A phenylalanine stood out from a long helix of the target, a transposase from Bacteroides, and two helices of an 84-residue minibinder lay against that helix.

The target sequence, possibly a single domain, was: MMKTFKDLNMGDSLYFIDGDFDIRSAKIDGIRNFDLSNQKLELFRVGKKEPFIVRAHDTKAIFTIKDAKDNPVEFTCYSCFEAVTEARTQLRDSYLDKQFCIARQAFNRIKKVAVNDDRLKKRIFDFFTMDDGHQD

The binder began as: DDFFEDSRSRRRKHREQDEDHEEPPDSYDSRRIKEFRKLFQEFIKVFQKFKKSPPSDGSSEYEELLRLFKDLAKNFKRLKKILL

In silico complex, binder last:
């Protein structure tokens, strides 16, 4: 039973994930209905003039903001710590899966490039045939 | 050119199975840390051989290998920051 944006009170926090997959938070000092339908809320962070407009029953909201070089980047905020923690696990593990795939592909590429240079070929083969079971 | 100089594989203490019915934990992070250490050790060995005996200067093989090493080094720095 995950808290939604509708369940937030003054002084509660919004959560987000930074570029290093660390969880960050920002306190709320204003909550208003966006319109009379009660489907959307305006959430005001401490010290910020622009609200986040979110769907009241969601646990996550996506916005476009500008980075320091004025480039658009997506920004995602979460309604509660449970929501951001689940998202962090999924996003971090997906990123790591991709990065390890890239690393393995780079090693495979190194082996292919080395095959056509007899000097480098021998040294690459020596490396991959060495007993490498334990390291200091 | 910032390579991971002190990233040594760490010996994991061998844990005996807990009395009867527990398997050792094998979390996602544990598997990825083992994989990172293995790949990083391979990276160091291959890079040291490349530095000692580079391909012909200015060759397409040399340029591609140099690019691959630089990209891989950046990748390893990023992986270390996230995993460790």
């Amino acid at each position: 039973m995950m808290k939604t944006f509708k369940d937030l009170n003054m002084g509660d926090s919004l959560y987000f994930i930074d570029g290093d997959f660390d969880i960050r938070s920002a306190k709320i000092d204003g909550i208003r209905n966006f319109d009379l339908s009660n489907q959307k809320l305006e959430l005001f962070r401490v010290g910020k003039k622009e609200p986040f407009i979110v769907r009241a029953h969601d646990t996550k909201a996506i916005f476009t903001i500008k980075d320091a070089k004025d480039n658009p980047v997506e920004f995602t905020c979460y309604s509660c710590f449970e929501a951001v923690t689940e998202a962090r696990t999924q996003l971090r593990d997906s990123y790591l899966d991709k990065q390890f795939c890239i690393a393995r592909q780079a090693f495979n590429r190194i082996k292919k490039v080395a095959v056509n240079d007899d000097r480098l070929k021998k040294r690459i083969f020596d490396f991959f045939t060495m007993d490498d079971g334990h390291q200091d | 050119d910032d390579f991971f100089e002190d990233s040594r594989s760490r010996r994991r203490k061998h844990r005996e199975q807990d009395e009867d019915h527990e398997e050792p934990p094998d979390s996602y992070d544990s598997r990825r840390i083992k994989e990172f250490r293995k790949l990083f050790q391979e990276f160091i060995k291959v890079f040291q051989k490349f530095k000692k005996s580079p391909p012909s200067d200015g060759s397409s093989e040399y340029e591609e290998l140099l690019r691959l090493f630089k990209d891989l080094a950046k990748n390893f720095k990023r992986l270390k920051k996230i995993l460790l």

All structures and changes in binding were computed, and none was measured at the bench. That phenylalanine was the target's F100, part of a hydrophobic stripe with L96, F107 and I110, edged by charged residues. Each round made two substitutions in the incumbent, the best binder so far, and was judged against it, so no outcome isolates one substitution.

Round one combined Y28->W and I82->S. The tyrosine had hydrogen-bonded to target D93 and D97, and the isoleucine had nestled among target F21, R92, Y95 and L96. The pair was predicted to impair binding severely. No reliable pose emerged, but serine may have been too small and polar for that largely hydrophobic niche.

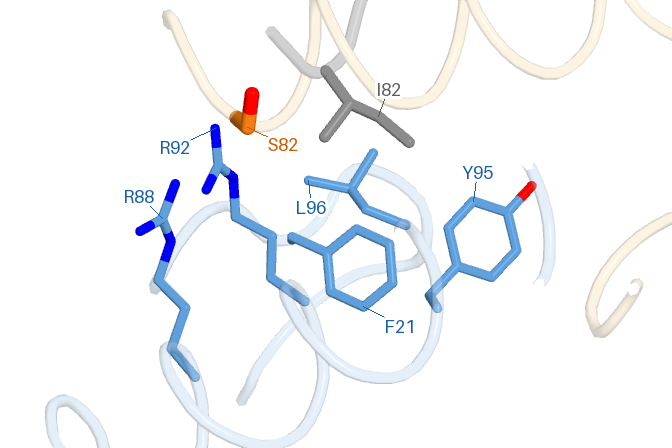
I82->S overlaid on the earlier pose near target F21, R92, Y95 and L96, with the old side chain gray, the new orange and target residues blue. Only one of the repeated predictions is pictured each time, with dashes for its possible hydrogen bonds; only those that persist from model to model count as bonds in the text.

Round two tried Y28->I, replacing the same hydrogen-bonding tyrosine, and P55->R, at a loop proline resting on target L120. Together they were predicted to be harmless, with no gain, and the incumbent stayed. The isoleucine found no lasting partner, and the arginine only grazed target R123. A new salt bridge from binder R32 to target D93 perhaps offset the lost hydrogen bonds.

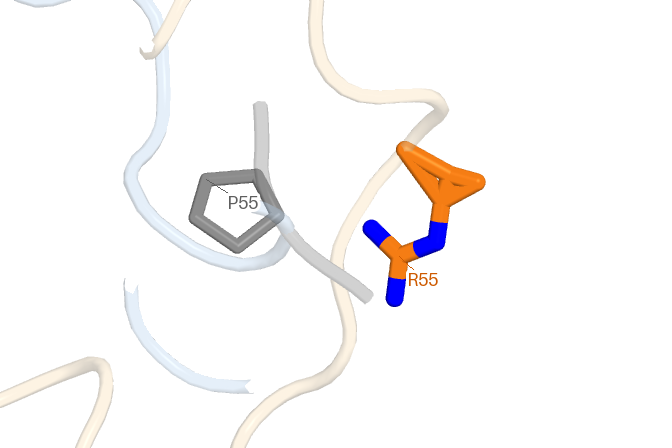
P55->R, with the old binder overlaid on the new pose and no target residue near enough to draw.

Next came F69->E and L79->A, where the phenylalanine had touched target I110 and the leucine target Q99 and F100. The calculation disfavored them. The binder sat differently, with its alanine against target Y95 and its glutamate disengaged. Stripping hydrophobic surface from opposite the stripe was the likely cost.

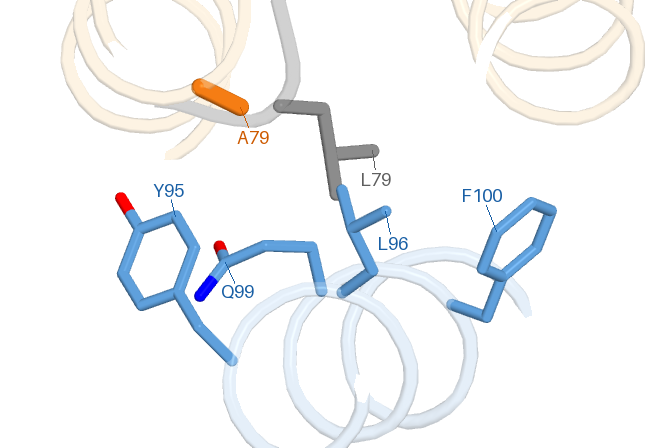
L79->A beside target Y95, L96, Q99 and F100.

In round four, F43->N and V46->R replaced residues lying against target F107 and F127, respectively. This was predicted to be very harmful. The binder could not be placed with confidence, plausibly because an amide and a charge were poor replacements for hydrocarbon against those rings.

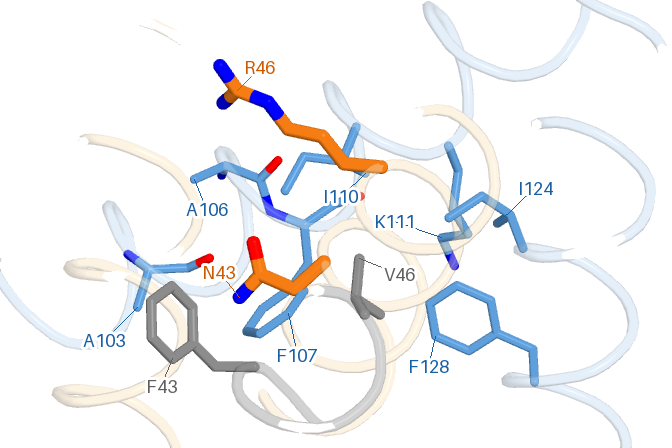
V46->R and F43->N overlaid on the earlier pose near target F107, I110, K111 and I124.

Round five paired K45->N, at a lysine touching target F127, with I82->Q, in the niche by target F21 and Y95. These were predicted to impair binding. The asparagine kept its contact and the glutamine added hydrogen bonds to target D20 and R92, but binder Y28 lost its own as the pose shifted. The new bonds may not have repaid the cost of burying an amide.

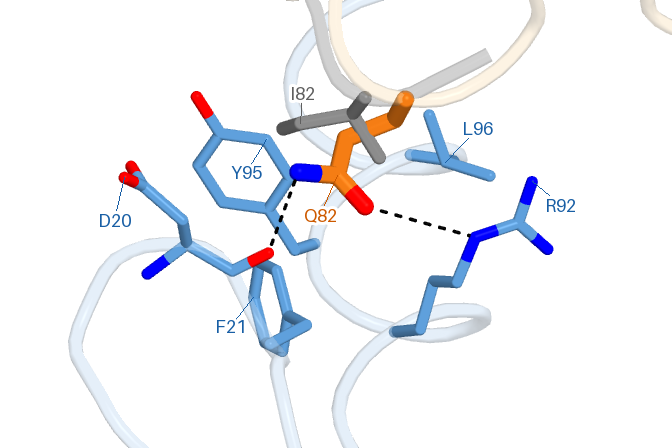
I82->Q among target D20, F21, R92, Y95 and L96.

Round six made D29->V and L72->Q. The aspartate had formed a salt bridge with target R92, while the leucine had covered target A103, A106 and F107. The variant was strongly disfavored. Valine merely brushed R92, and glutamine kept the alanines but lost F107, so either the missing bridge or polarity within the stripe could have been responsible.

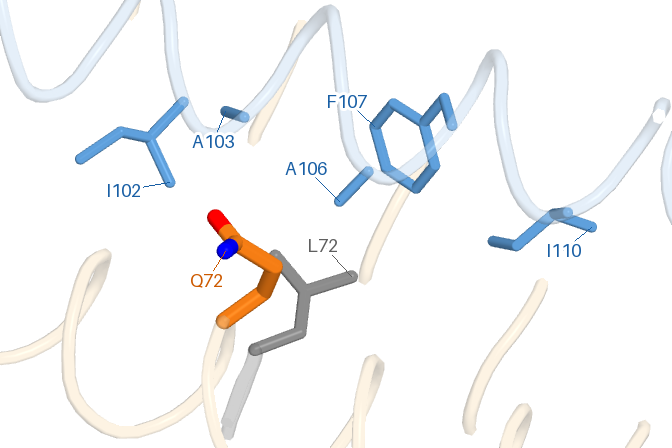
L72->Q facing target A103, A106 and F107.

Round seven brought E5->D, at a loop position with no settled contact, and V46->I, at the valine on target F127. The pair was predicted to improve binding, and this design became the incumbent. The aspartate lay along a target strand, touching A26 and hydrogen-bonding to the backbones of S25 and K27. The isoleucine met target F107 and K111, while binder F50, Y62 and F69 gained contacts in the shifted pose. A second foothold, fuller hydrophobic packing, or both may have helped.

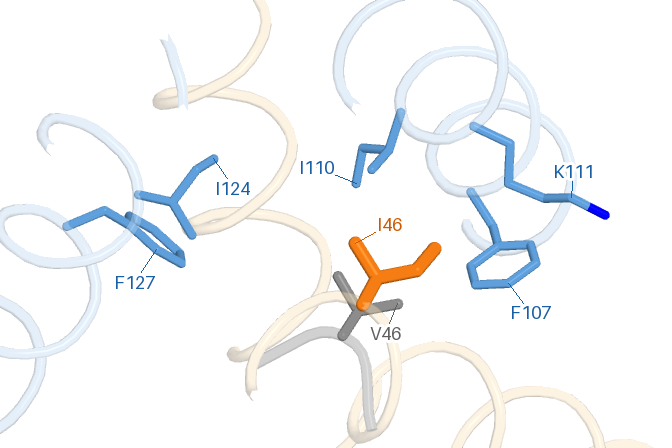
V46->I with target F107, I110, K111 and F127.

On that background, round eight tested E35->D and E63->R. The first glutamate had leaned on target F100 and paired with R104, while the second had no regular partner. The calculation came down heavily against the variant and gave no dependable pose. Aspartate keeps the charge but is one carbon shorter, so it may have lacked the reach.

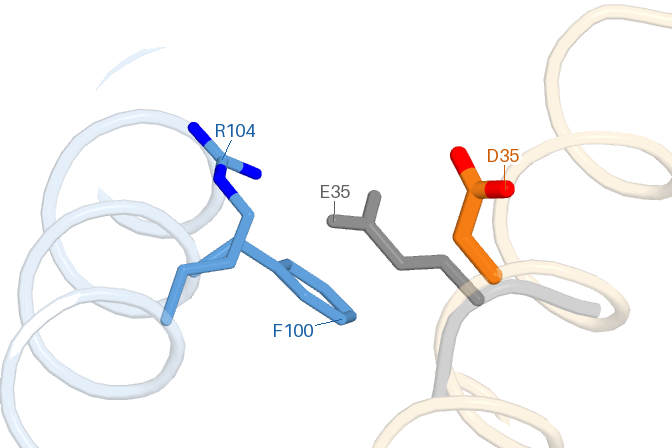
E35->D overlaid on the earlier pose beside target F100 and R104.

R32->I and L79->F followed in round nine. Both old residues had touched target F100, and the arginine had also bridged to target D97. These substitutions were predicted to be highly harmful. With no trustworthy pose, a lost charge pair and crowding by the new ring remained only plausible explanations.

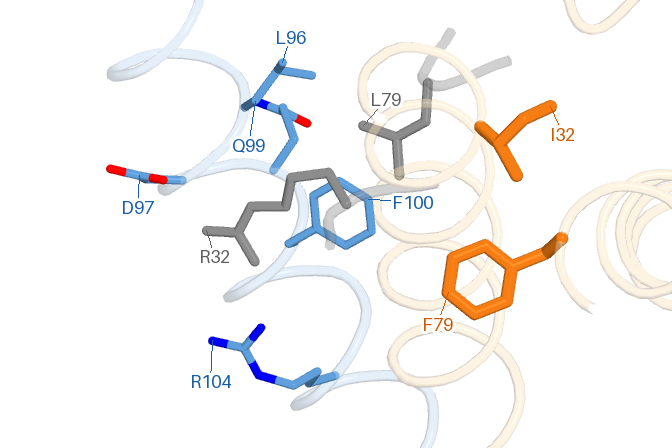
L79->F and R32->I overlaid on the earlier pose near target L96, D97, F100 and R104.

Round ten made Y62->F and K81->R. The tyrosine had contacted target R119, L120 and R123, hydrogen-bonding to the backbone of R123, and the lysine had formed a salt bridge with target D20. The changes were predicted to impair binding greatly. The phenylalanine held no stable contact, and the arginine touched D20 without the bridge. Even similar side chains, it seemed, could miss the geometry of a polar interaction.

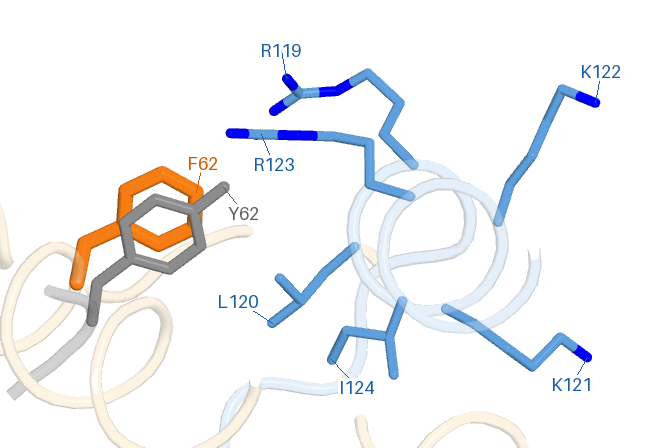
Y62->F near target R119, L120 and R123.

Round eleven joined L65->F with R78->H. The leucine had sat against target I110, V113, L120 and I124, and the arginine had linked target G19, D20 and Y95. This combination was sharply disfavored. Phenylalanine lost V113, and histidine retained only Y95. Shorter and mostly neutral, histidine was probably a poor partner for the acidic loop, though the bulkier ring at 65 may also have mattered.

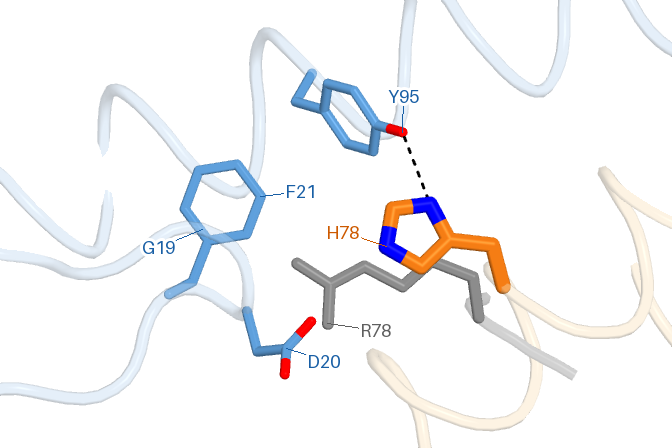
R78->H beside target G19, D20, F21 and Y95.

With E35->L and I82->M, round twelve revisited the glutamate paired with target R104 and the isoleucine in the niche. A large impairment of binding was predicted. Leucine still touched target F100 but could form no salt bridge, methionine kept most of the niche contacts, and binder Y28 lost some of its hold. The missing charge, or a flexible chain replacing a branched one, might explain it.

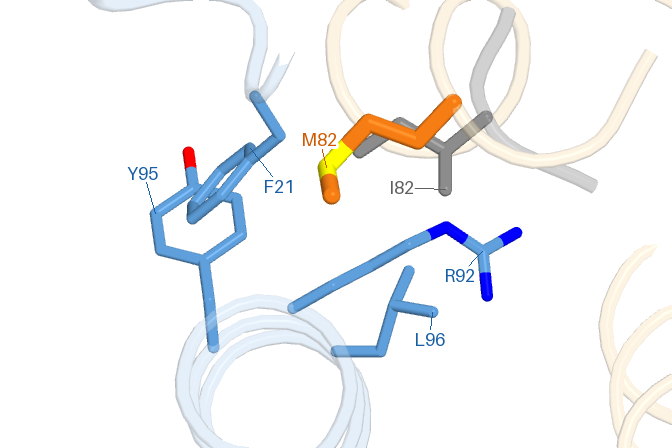
I82->M near target F21, R92, Y95 and L96, with the old binder overlaid on the new pose.

Round thirteen introduced K51->H, at a lysine that just skimmed target F125, and E64->N, at a glutamate bridged to target R109. The pair was predicted to be harmful. Neither new residue engaged the target consistently, and the broken salt bridge seemed the likelier cause.

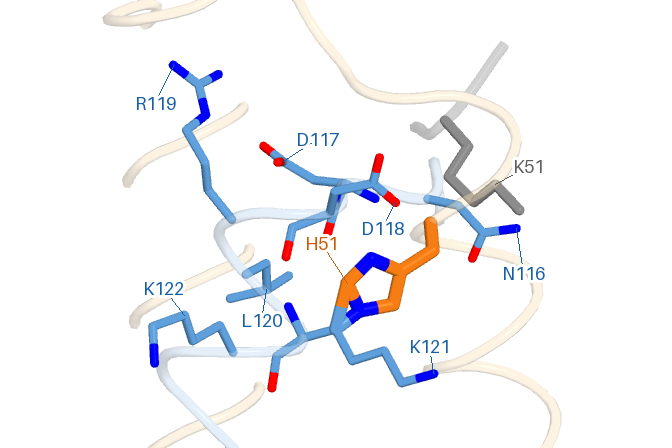
K51->H near target residues N116 through K122, with the old binder overlaid on the new pose.

In round fourteen, P54->F replaced a proline touching target K122, and Y62->F again removed the hydroxyl of the tyrosine bonded to target R123. The calculation strongly disfavored this design, leaving its pose uncertain. The recurrence cast suspicion on the lost hydroxyl, although removing proline could also have loosened the binder's loop.

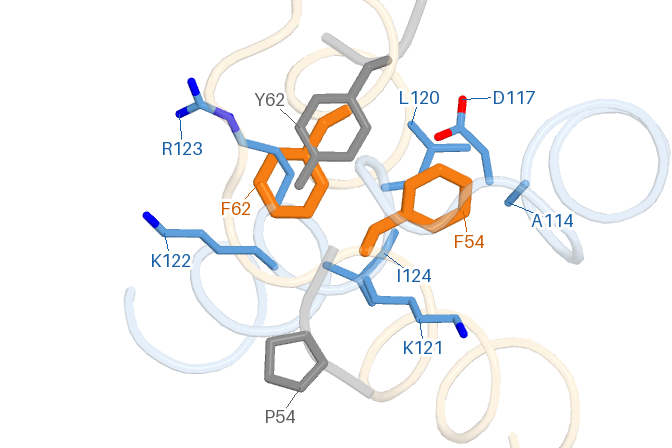
Y62->F and P54->F overlaid on the earlier pose near target L120, K122 and R123.

Round fifteen combined F50->Q, at a ring lying on target A114, K121 and I124, with P54->E, at the proline beside target K122. They were predicted to weaken binding drastically. No convincing pose was available to show why, though lost hydrophobic packing and a floppier loop were both candidates.

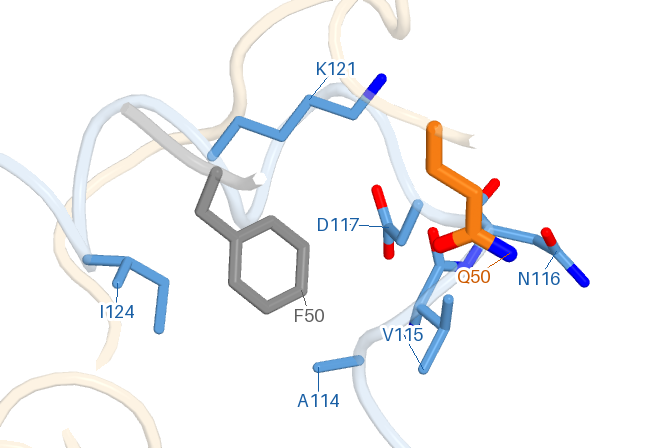
F50->Q overlaid on the earlier pose near target A114, K121 and I124.

Round sixteen tested D57->K, at a loop residue without a steady partner, and L79->I, at the leucine on target F100. These were predicted to be helpful and were kept. The lysine remained free, while the isoleucine reached target L96 and Q99 as well as F100. Binder F50, Y62 and F69 gave up the contacts gained in round seven. Isoleucine's branching may have fitted better than leucine, small alanine or bulky phenylalanine, although the charge reversal could have contributed.

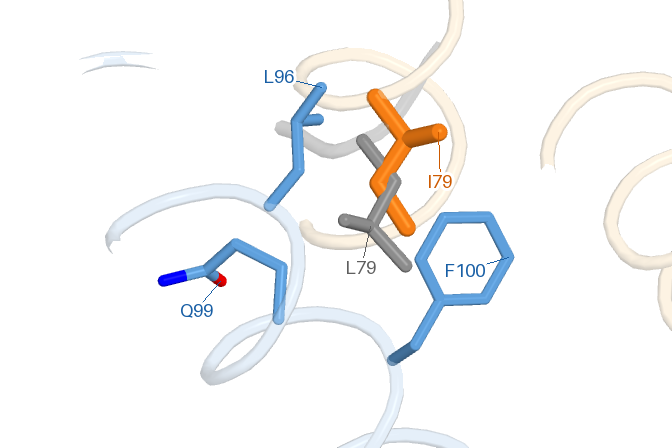
L79->I against target L96, Q99 and F100.

That design was the best overall. Carrying E5->D, V46->I, D57->K and L79->I, it was predicted to bind far better than the start, with a confidently modelled interface.

Its sequence was: DDFFDDSRSRRRKHREQDEDHEEPPDSYDSRRIKEFRKLFQEFIKIFQKFKKSPPSKGSSEYEELLRLFKDLAKNFKRIKKILL

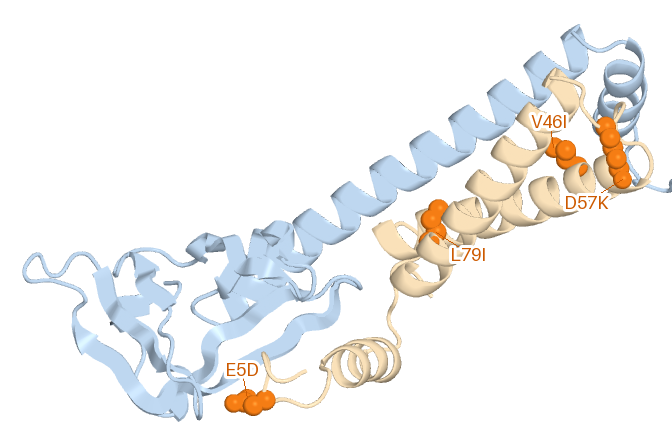
The final complex, with the target pale blue, the binder pale orange and side chains that differ from the start as orange spheres.

So what did this target want? The predictions favored hydrophobic cover for its stripe, supplied by binder F36, L39, F43, I46, L65, L68, F69, L72, F76 and I79, with I82 in the neighboring niche. Isoleucine featured in the best variants at 46, 79 and 82. Around that core, they favored complementary charges with enough reach: binder D29, R32, E35 and E64 opposite target R92, D97, R104 and R109, respectively, and binder R78 and K81 at target D20. The binder's opening loop added a second patch, with F3 and F4 on the target's strand phenylalanines and D5 bonded to strand backbone.

With the caution that substitutions always came in pairs, the predictions argued against polar residues in the core, larger rings at binder 65 or 79, and shortened or neutralized salt-bridge partners. They also favored keeping binder F50, P54 and Y62, although the final contacts did not explain why.